The target is the Activator of Hsp90 ATPase homologue 1/2-like C-terminal domain-containing protein from Bacteroidota.

Target sequence: MNNRIENTITINASPAIIWGALTQPMLMRQWMGEPEMEIEVHTDWQVNGPILISGFHHIKFENKGVVLQHDINSILEYSHFSSVSRLVDIPGNYSILRFILTPIENQTILRLTIDNFPTETIFKHLEFYWRTTITLIKEFIEKEMKVIPTTTISR

Starting minibinder sequence: MEELKEKLKSVRARLRKLFEAAQSMISKQKLDDKDFKSYFKDDFEYIERILEKLKKEADDEDGDFELFLLESDFRKLKRFFKRLKE

Predicted structure:
Amino acid sequence: MNNRIENTITINASPAIIWGALTQPMLMRQWMGEPEMEIEVHTDWQVNGPILISGFHHIKFENKGVVLQHDINSILEYSHFSSVSRLVDIPGNYSILRFILTPIENQTILRLTIDNFPTETIFKHLEFYWRTTITLIKEFIEKEMKVIPTTTISR
Amino acid sequence: MEELKEKLKSVRARLRKLFEAAQSMISKQKLDDKDFKSYFKDDFEYIERILEKLKKEADDEDGDFELFLLESDFRKLKRFFKRLKE
Repeated sequence: MNNRIENTITINASPAIIWGALTQPMLMRQWMGEPEMEIEVHTDWQVNGPILISGFHHIKFENKGVVLQHDINSILEYSHFSSVSRLVDIPGNYSILRFILTPIENQTILRLTIDNFPTETIFKHLEFYWRTTITLIKEFIEKEMKVIPTTTISR
Repeated sequence: MEELKEKLKSVRARLRKLFEAAQSMISKQKLDDKDFKSYFKDDFEYIERILEKLKKEADDEDGDFELFLLESDFRKLKRFFKRLKE
């Protein structure tokens, strides 16, 4: 089945602010999950380098991938494989996440696409997860980042 | 046993129903009714009851991964509704 997940949302912020929310580990954990999940993001964002996202939800989980594209304020792309899937760790079992930022006047369009789904169960979960998460990203940026001045936000 | 698969399918359908309701309310900008949780109470209770039963039955069977994902999705949905009520 040739499926693609596609979610688009308009955010009242610059691409640079959204980029920070998508790439800074301390900001990513704010919208990726709940505080008790203790989300950790480990990456230096080097193309072809690793990205590891871990946490706890009933059991410890680790999602790993490779950074595929890191065009500052424009395109972020990385692969995703879940340790709890029990699938063999081969490239065919990775999904590809891509975030695309398109400025439009004083707002930014965030477009998320996801390709490659090893199973229908994984497809349905990623569809649900990211449909809800893209809204949480918008709310985090508009309600929390813009209200709270912070010296930790880098461009 | 197809009964486990049928229950998992039923839980997934109910989660999708609740998610679509939440998305409709976000499209209208915010949740207007503080009674929103009560409108969907039966669906939440059904999902909770079935997931608890399935957790007891699926110790280390093939259903563990799908059950893990459904539990995660249900918890995310509960938090999603909570944040919409701010």

All structures and binding outcomes here are computed predictions, with no measurements behind them.

What happens when the binder takes R16T and E20D in helix 1? R16 forms a salt bridge with target E127, while E20 has no lasting contact.

Result: The pair is predicted to be helpful and is carried forward. T16 gives up its bridge and only grazes target R131, which now pairs with D20. The new charge pair may be better placed than the old one, though neither mutation is tested alone.

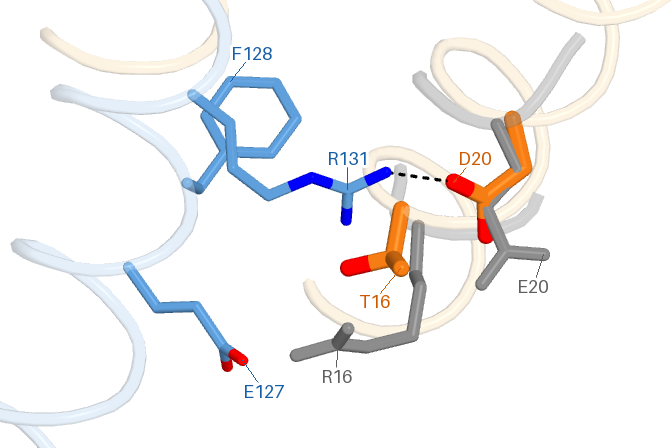
R16T and E20D with target E127, F128 and R131, with old side chains in gray, new ones in orange and target residues in blue. The close-ups each come from a single predicted structure, whose polar contacts are dashed; some don't hold up in repeat predictions, and the text doesn't count them.

How does the binder fare with D73N and R83K in helix 3? D73 hydrogen-bonds to target H125 and touches F128; R83 rests on target L136 and pairs with E144.

Result: These mutations are predicted to be harmless but bring no gain, so the best design so far stands. N73 keeps the hydrogen bond, and K83 keeps the salt bridge while also reaching target E139. Each probably preserves enough of the original chemistry.

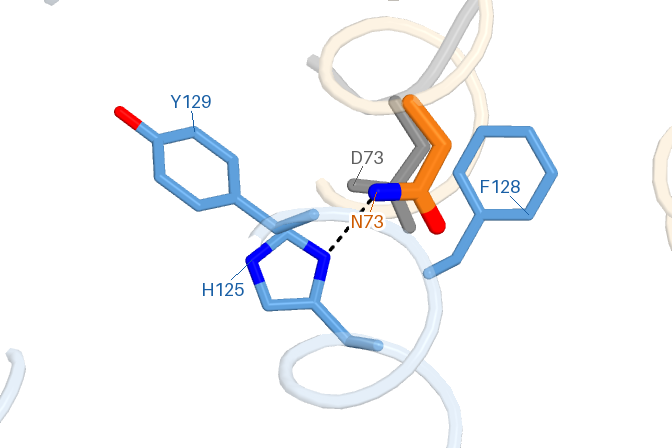
D73N with target H125, F128 and Y129.

What about L15I in helix 1, with L69A and D73E in helix 3? L15 brushes target F128, L69 lies against target H125, and D73 contacts both rings.

Result: The combination is predicted to be neutral and is not kept. I15 meets target F128 more fully, while A69 still touches target H125 and E73 still hydrogen-bonds to it. This patch seems to tolerate some change in side-chain size.

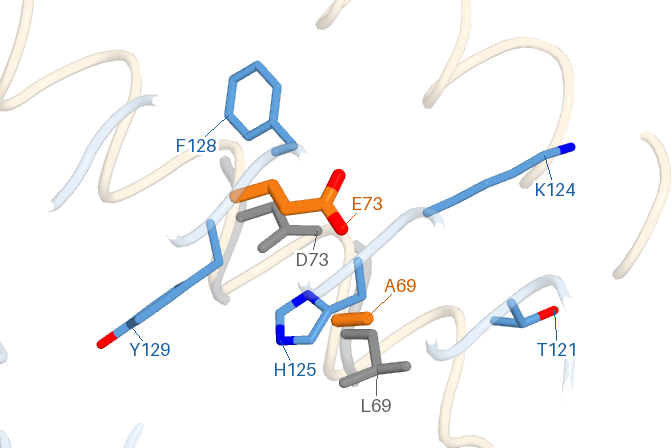
D73E and L69A with target T121, K124, H125, F128 and Y129.

What do K55R in helix 2 and F80L in helix 3 do? K55 skims target H58, and F80 leans on target T135.

Result: Together they are predicted to be very helpful, giving a new best design so far. R55 still only skims target H58, but L80 reaches target T132, T135 and L136. A branched leucine may fit this stretch of target helix better than a flat ring, although a contribution from R55 cannot be excluded.

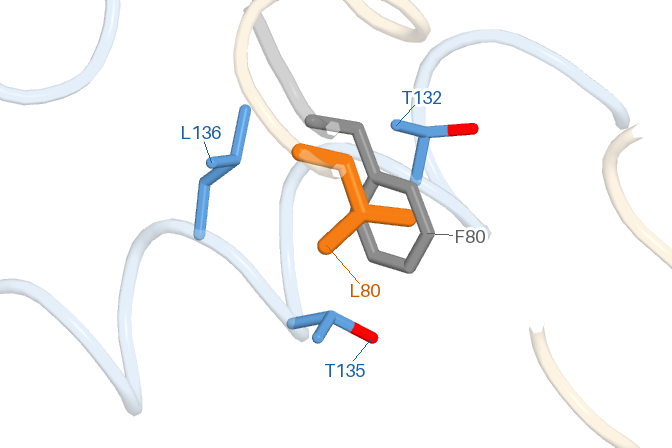
F80L with target T132, T135 and L136.

What follows from F65K and R83D, at opposite ends of helix 3? F65 sits against target V84, S85 and I122; R83 touches target L136 and pairs with E144.

Result: This design is predicted to be very harmful to binding and is dropped. K65 hydrogen-bonds to the backbone of target S85 but loses I122, and D83 loses the salt bridge. Placing a charge on a largely nonpolar patch and an acid near target E144 could both be costly.

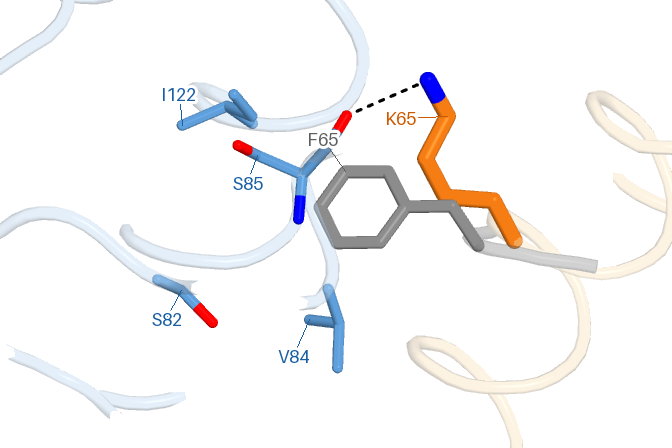
F65K with target S82, V84, S85 and I122.

How do R75K and L77D in helix 3 affect the interface? R75 pairs with target E36, touches E34 and hydrogen-bonds to H57. L77 lies against target F128.

Result: The predicted effect is very harmful, and neither mutation stays. K75 retains the salt bridge, and D77 remains beside target F128. The likelier culprit is L77D, since a carboxylate pressed against a nonpolar ring sheds water with little in return.

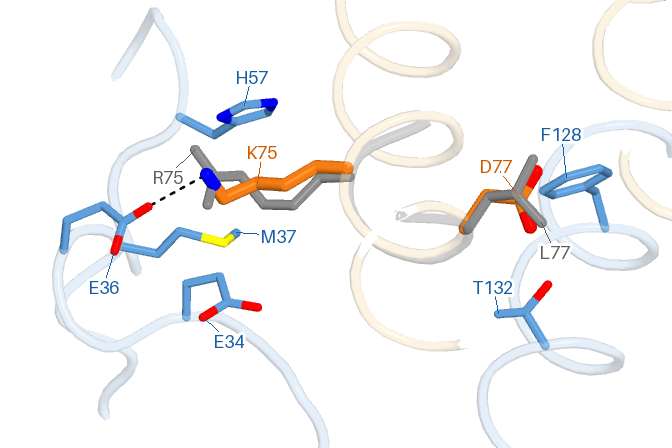
R75K and L77D with target E34, E36, M37, H57, F128 and T132.

What if three binder leucines change through L15V, L69R and L77F? L15 in helix 1 and L77 in helix 3 both touch target F128, while L69 meets target H125.

Result: The set is predicted to be very harmful and is discarded. No reliable bound arrangement emerges, so the new contacts are unknown. A long charged side chain at 69 or crowding around target F128 might be responsible, but both are guesses.

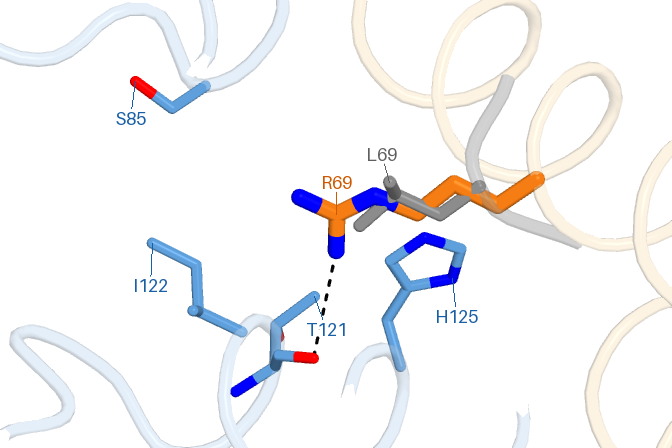
L69R with target S85, T121, I122 and H125.

What comes of E57D in helix 2, with L69V and S72I in helix 3? E57 has no stable target partner, L69 touches target H125, and S72 makes only glancing contact with target H57, H125 and Y129.

Result: Predicted to be helpful, all three enter the best design so far. I72 settles against target H57 and Y129, V69 keeps its histidine contact, and D57 stays off the interface. A larger nonpolar residue at 72 plausibly fills space that serine leaves between the rings, though its effect is not isolated.

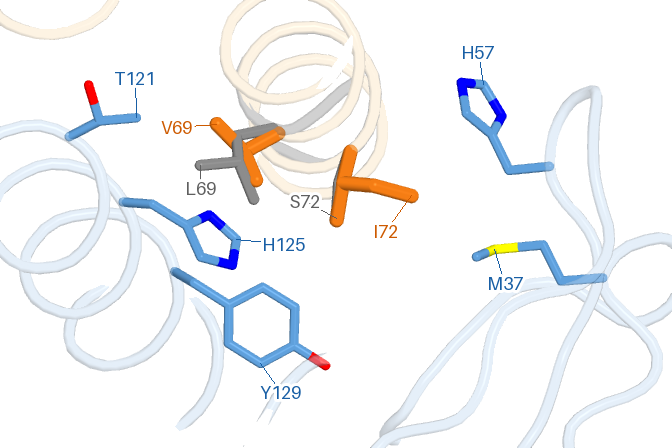
S72I and L69V with target M37, H57, T121, H125 and Y129.

How does D73N combine with R75I in helix 3? D73 hydrogen-bonds to target H125. R75 now bridges to target E34 and E36, touches M37 and hydrogen-bonds to H57.

Result: The pair is predicted to be harmful and is set aside. N73 keeps its hydrogen bond, while I75 touches target M37 and H57 without arginine's polar links. Binder F68 and E71 also lose contact with target H57, so a poorer local fit may contribute.

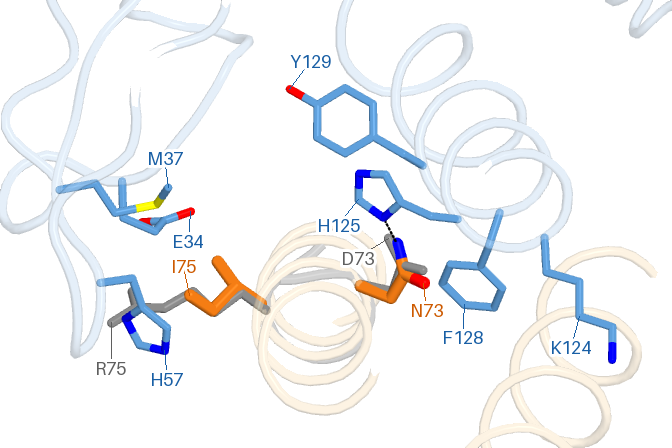
R75I and D73N with target E34, M37, H57, H125 and F128.

What is the effect of R12L in helix 1, with F65M and D73E in helix 3? R12 touches target K124; F65 covers target V84, S85, T121 and I122; D73 hydrogen-bonds to target H125.

Result: These mutations are predicted to be very harmful, and none is kept. L12 shifts to target F128, M65 holds most of the old patch, and E73 hydrogen-bonds to target T132 instead of H125. E73 keeps the histidine bond in the earlier neutral design, so the cost may lie in this combined rearrangement.

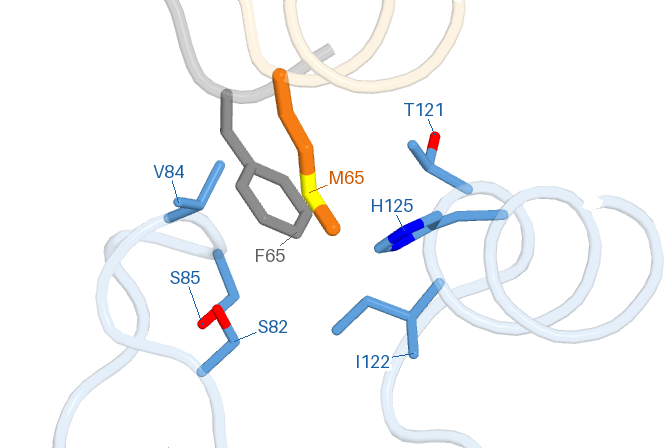
F65M with target S82, V84, S85, T121, I122 and H125.

Where do F65V and R75M in helix 3 lead? F65 covers the patch around target V84, and R75 engages target E34, E36, M37 and H57.

Result: The pair is predicted to be harmless, leaving the best design so far unchanged. V65 only grazes its patch, while M75 lies along target G33, E34, M37 and H57 without salt bridges. Flexible methionine may compensate through packing, but the contacts do not readily explain why these losses cost so little.

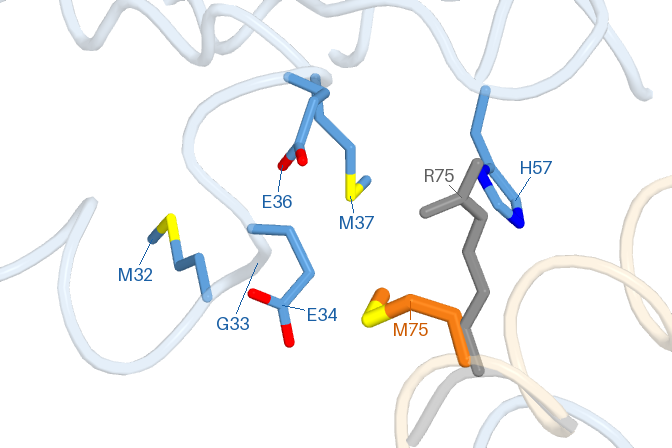
R75M with target M32, G33, E34, E36, M37 and H57.

What happens with E66Q and L80F in helix 3? E66 touches target T121, and L80 sits against target T132 and T135.

Result: The change is predicted to be harmful and is not adopted. Q66 keeps its contact, but F80 loses target T132. Together with the earlier F80L design, this suggests that leucine fits better here, although each comparison includes another mutation.

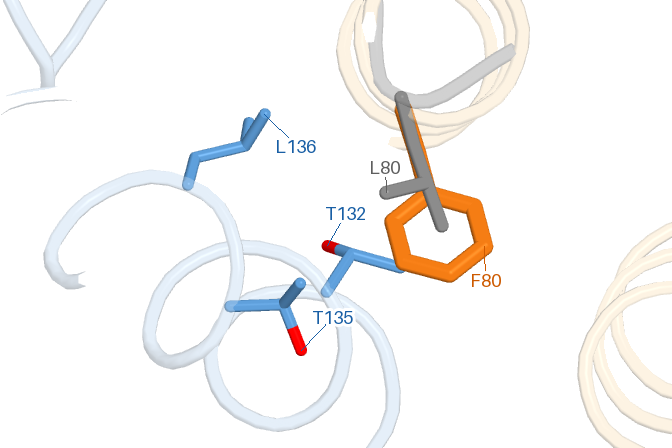
L80F with target T132, T135 and L136.

How does the binder respond to E61D, D73N and R75L? E61, in the loop before helix 3, pairs with target R86. D73 bonds to target H125, and R75 bridges to target E34 and E36.

Result: Predicted to be harmful, the trio is left behind. D61 scarcely reaches target R86, N73 keeps its bond, and L75 retains only packing against target M37 and H57. Lost charge pairs may matter, but the harmless R75M design also lacks those at 75, so side-chain shape or the other mutations could be involved.

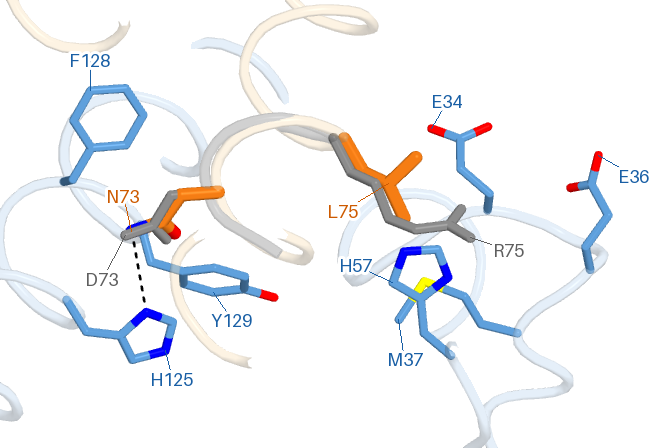
R75L and D73N with target E34, E36, M37, H57, H125, F128 and Y129.

What about E66D with D73N in helix 3? E66 rests against target T121, while D73 bonds to target H125 and touches F128.

Result: This pairing is predicted to be harmful and is dropped. D66 gains a hydrogen bond to target T121, and N73 adds target Y129 to its existing partners. The contacts do not explain the decline.

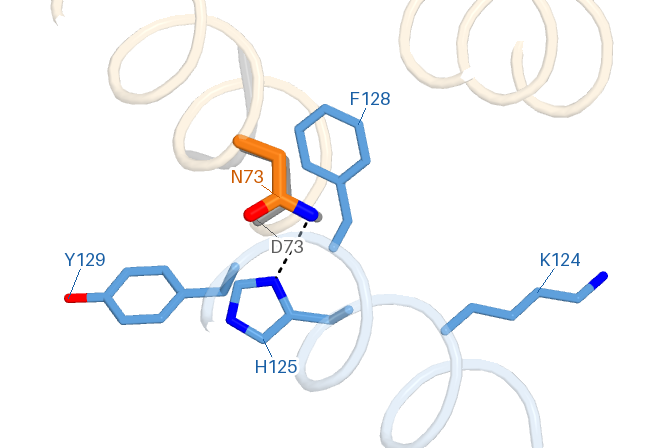
D73N with target K124, H125, F128 and Y129.

What do K76M and R79K in helix 3 do alongside L84F in the following loop? K76 hydrogen-bonds to target T133 and the backbone of W31 and M32, and touches Y129 and T132. R79 bonds to the backbone of target Q30 and G33 and touches L136. L84 has no regular target contact.

Result: The mutations are predicted to be helpful and join the best design so far. M76 nestles among target M32, G33, Y129 and T133; K79 keeps target Q30 and L136; F84 stays off the interface. Binder R83 also switches its salt bridge from target E144 to E139. Methionine may fill the site at 76 without the cost of burying a charge, though the credit cannot be separated.

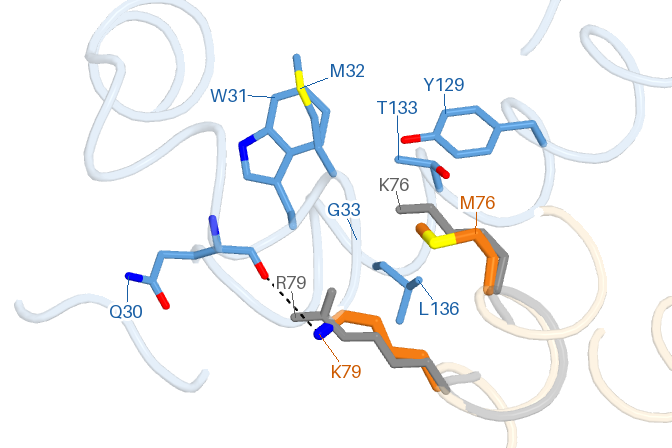
K76M and R79K with target Q30, W31, M32, G33, Y129, T133 and L136.

How do L31F and M76F fare? Binder L31 lies in a loop with no persistent target contact, while M76 in helix 3 meets target M32, G33, Y129 and T133.

Result: They are predicted to be very harmful and are not kept. F76 trades target M32 and T133 for T132 and L136, and binder K79 loses its bond to target Q30. The rigid ring probably fits poorly and disturbs its neighbours. F31 gains no contact but could affect the binder's fold.

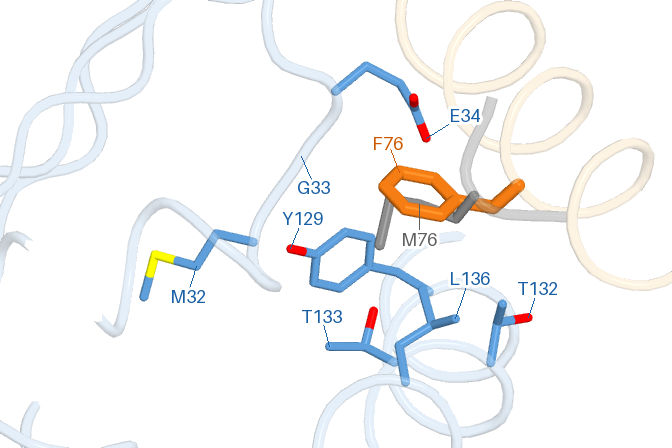
M76F with target M32, G33, E34, Y129, T132, T133 and L136.

What comes of E2T in helix 1 with D73N in helix 3? E2 has no consistent target partner, and D73 bonds to target H125 and touches F128.

Result: The pair is predicted to be harmful, so the best design so far stands. T2 remains off the interface and N73 keeps its hydrogen bond, while binder R83 loses its salt bridge to target E139. The cause is unclear. D73N recurs in harmful designs, suggesting a preference for aspartate, but it is tolerated alongside R83K.

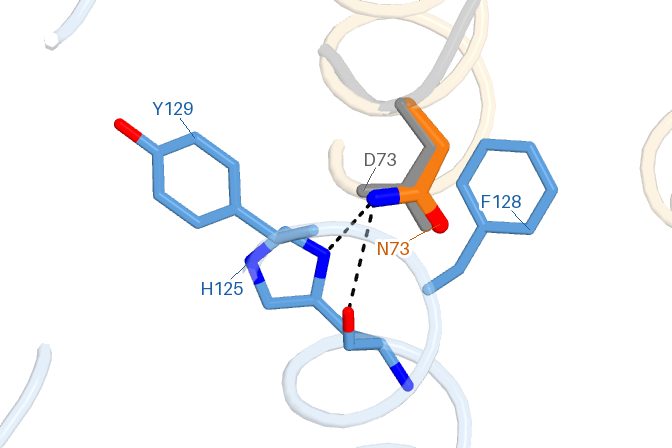
D73N with target H125, F128 and Y129.

The best design overall carries R16T, E20D, K55R, E57D, L69V, S72I, K76M, R79K, F80L and L84F. Together these are predicted to be very helpful relative to the start, and the interface is modelled with confidence.

Final sequence: MEELKEKLKSVRARLTKLFDAAQSMISKQKLDDKDFKSYFKDDFEYIERILEKLRKDADDEDGDFELFVLEIDFRMLKKLFKRFKE

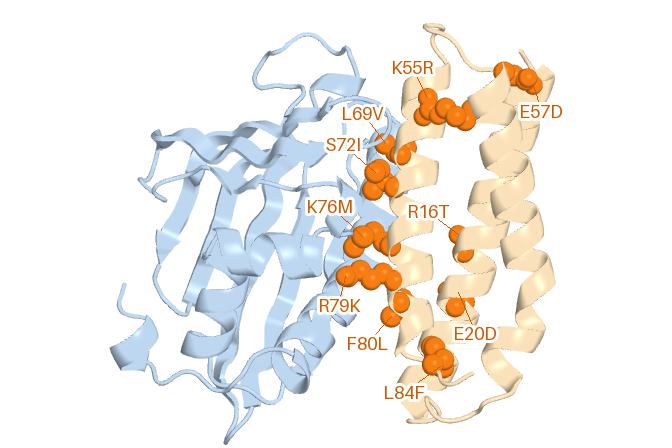
The final complex, with the target in pale blue, the binder in pale orange and side chains that differ from the start as orange spheres.

The predictions favor a binder whose helix 3 presents a largely nonpolar face. Binder F65 and F68 cover the patch around target V84, V69 and I72 meet target H125, and L77 joins L15 and F19 from helix 1 around target F128. The gains accompany aliphatic or flexible side chains: isoleucine at 72, methionine at 76 and leucine at 80. Because the mutations come in groups, these individual preferences remain inferences.

Among polar binder residues, the favored design has aspartate at 73 for target H125, an acid at 20 for target R131, and basic residues at 75 and 83 near target E34 and E139. Methionine at 75 with valine at 65 is also tolerated. The predictions argue against a charge at binder positions 65, 69 or 77, an acid at 83, isoleucine or leucine at 75, and phenylalanine at 76 or 80, where shape appears to matter more than nonpolar bulk.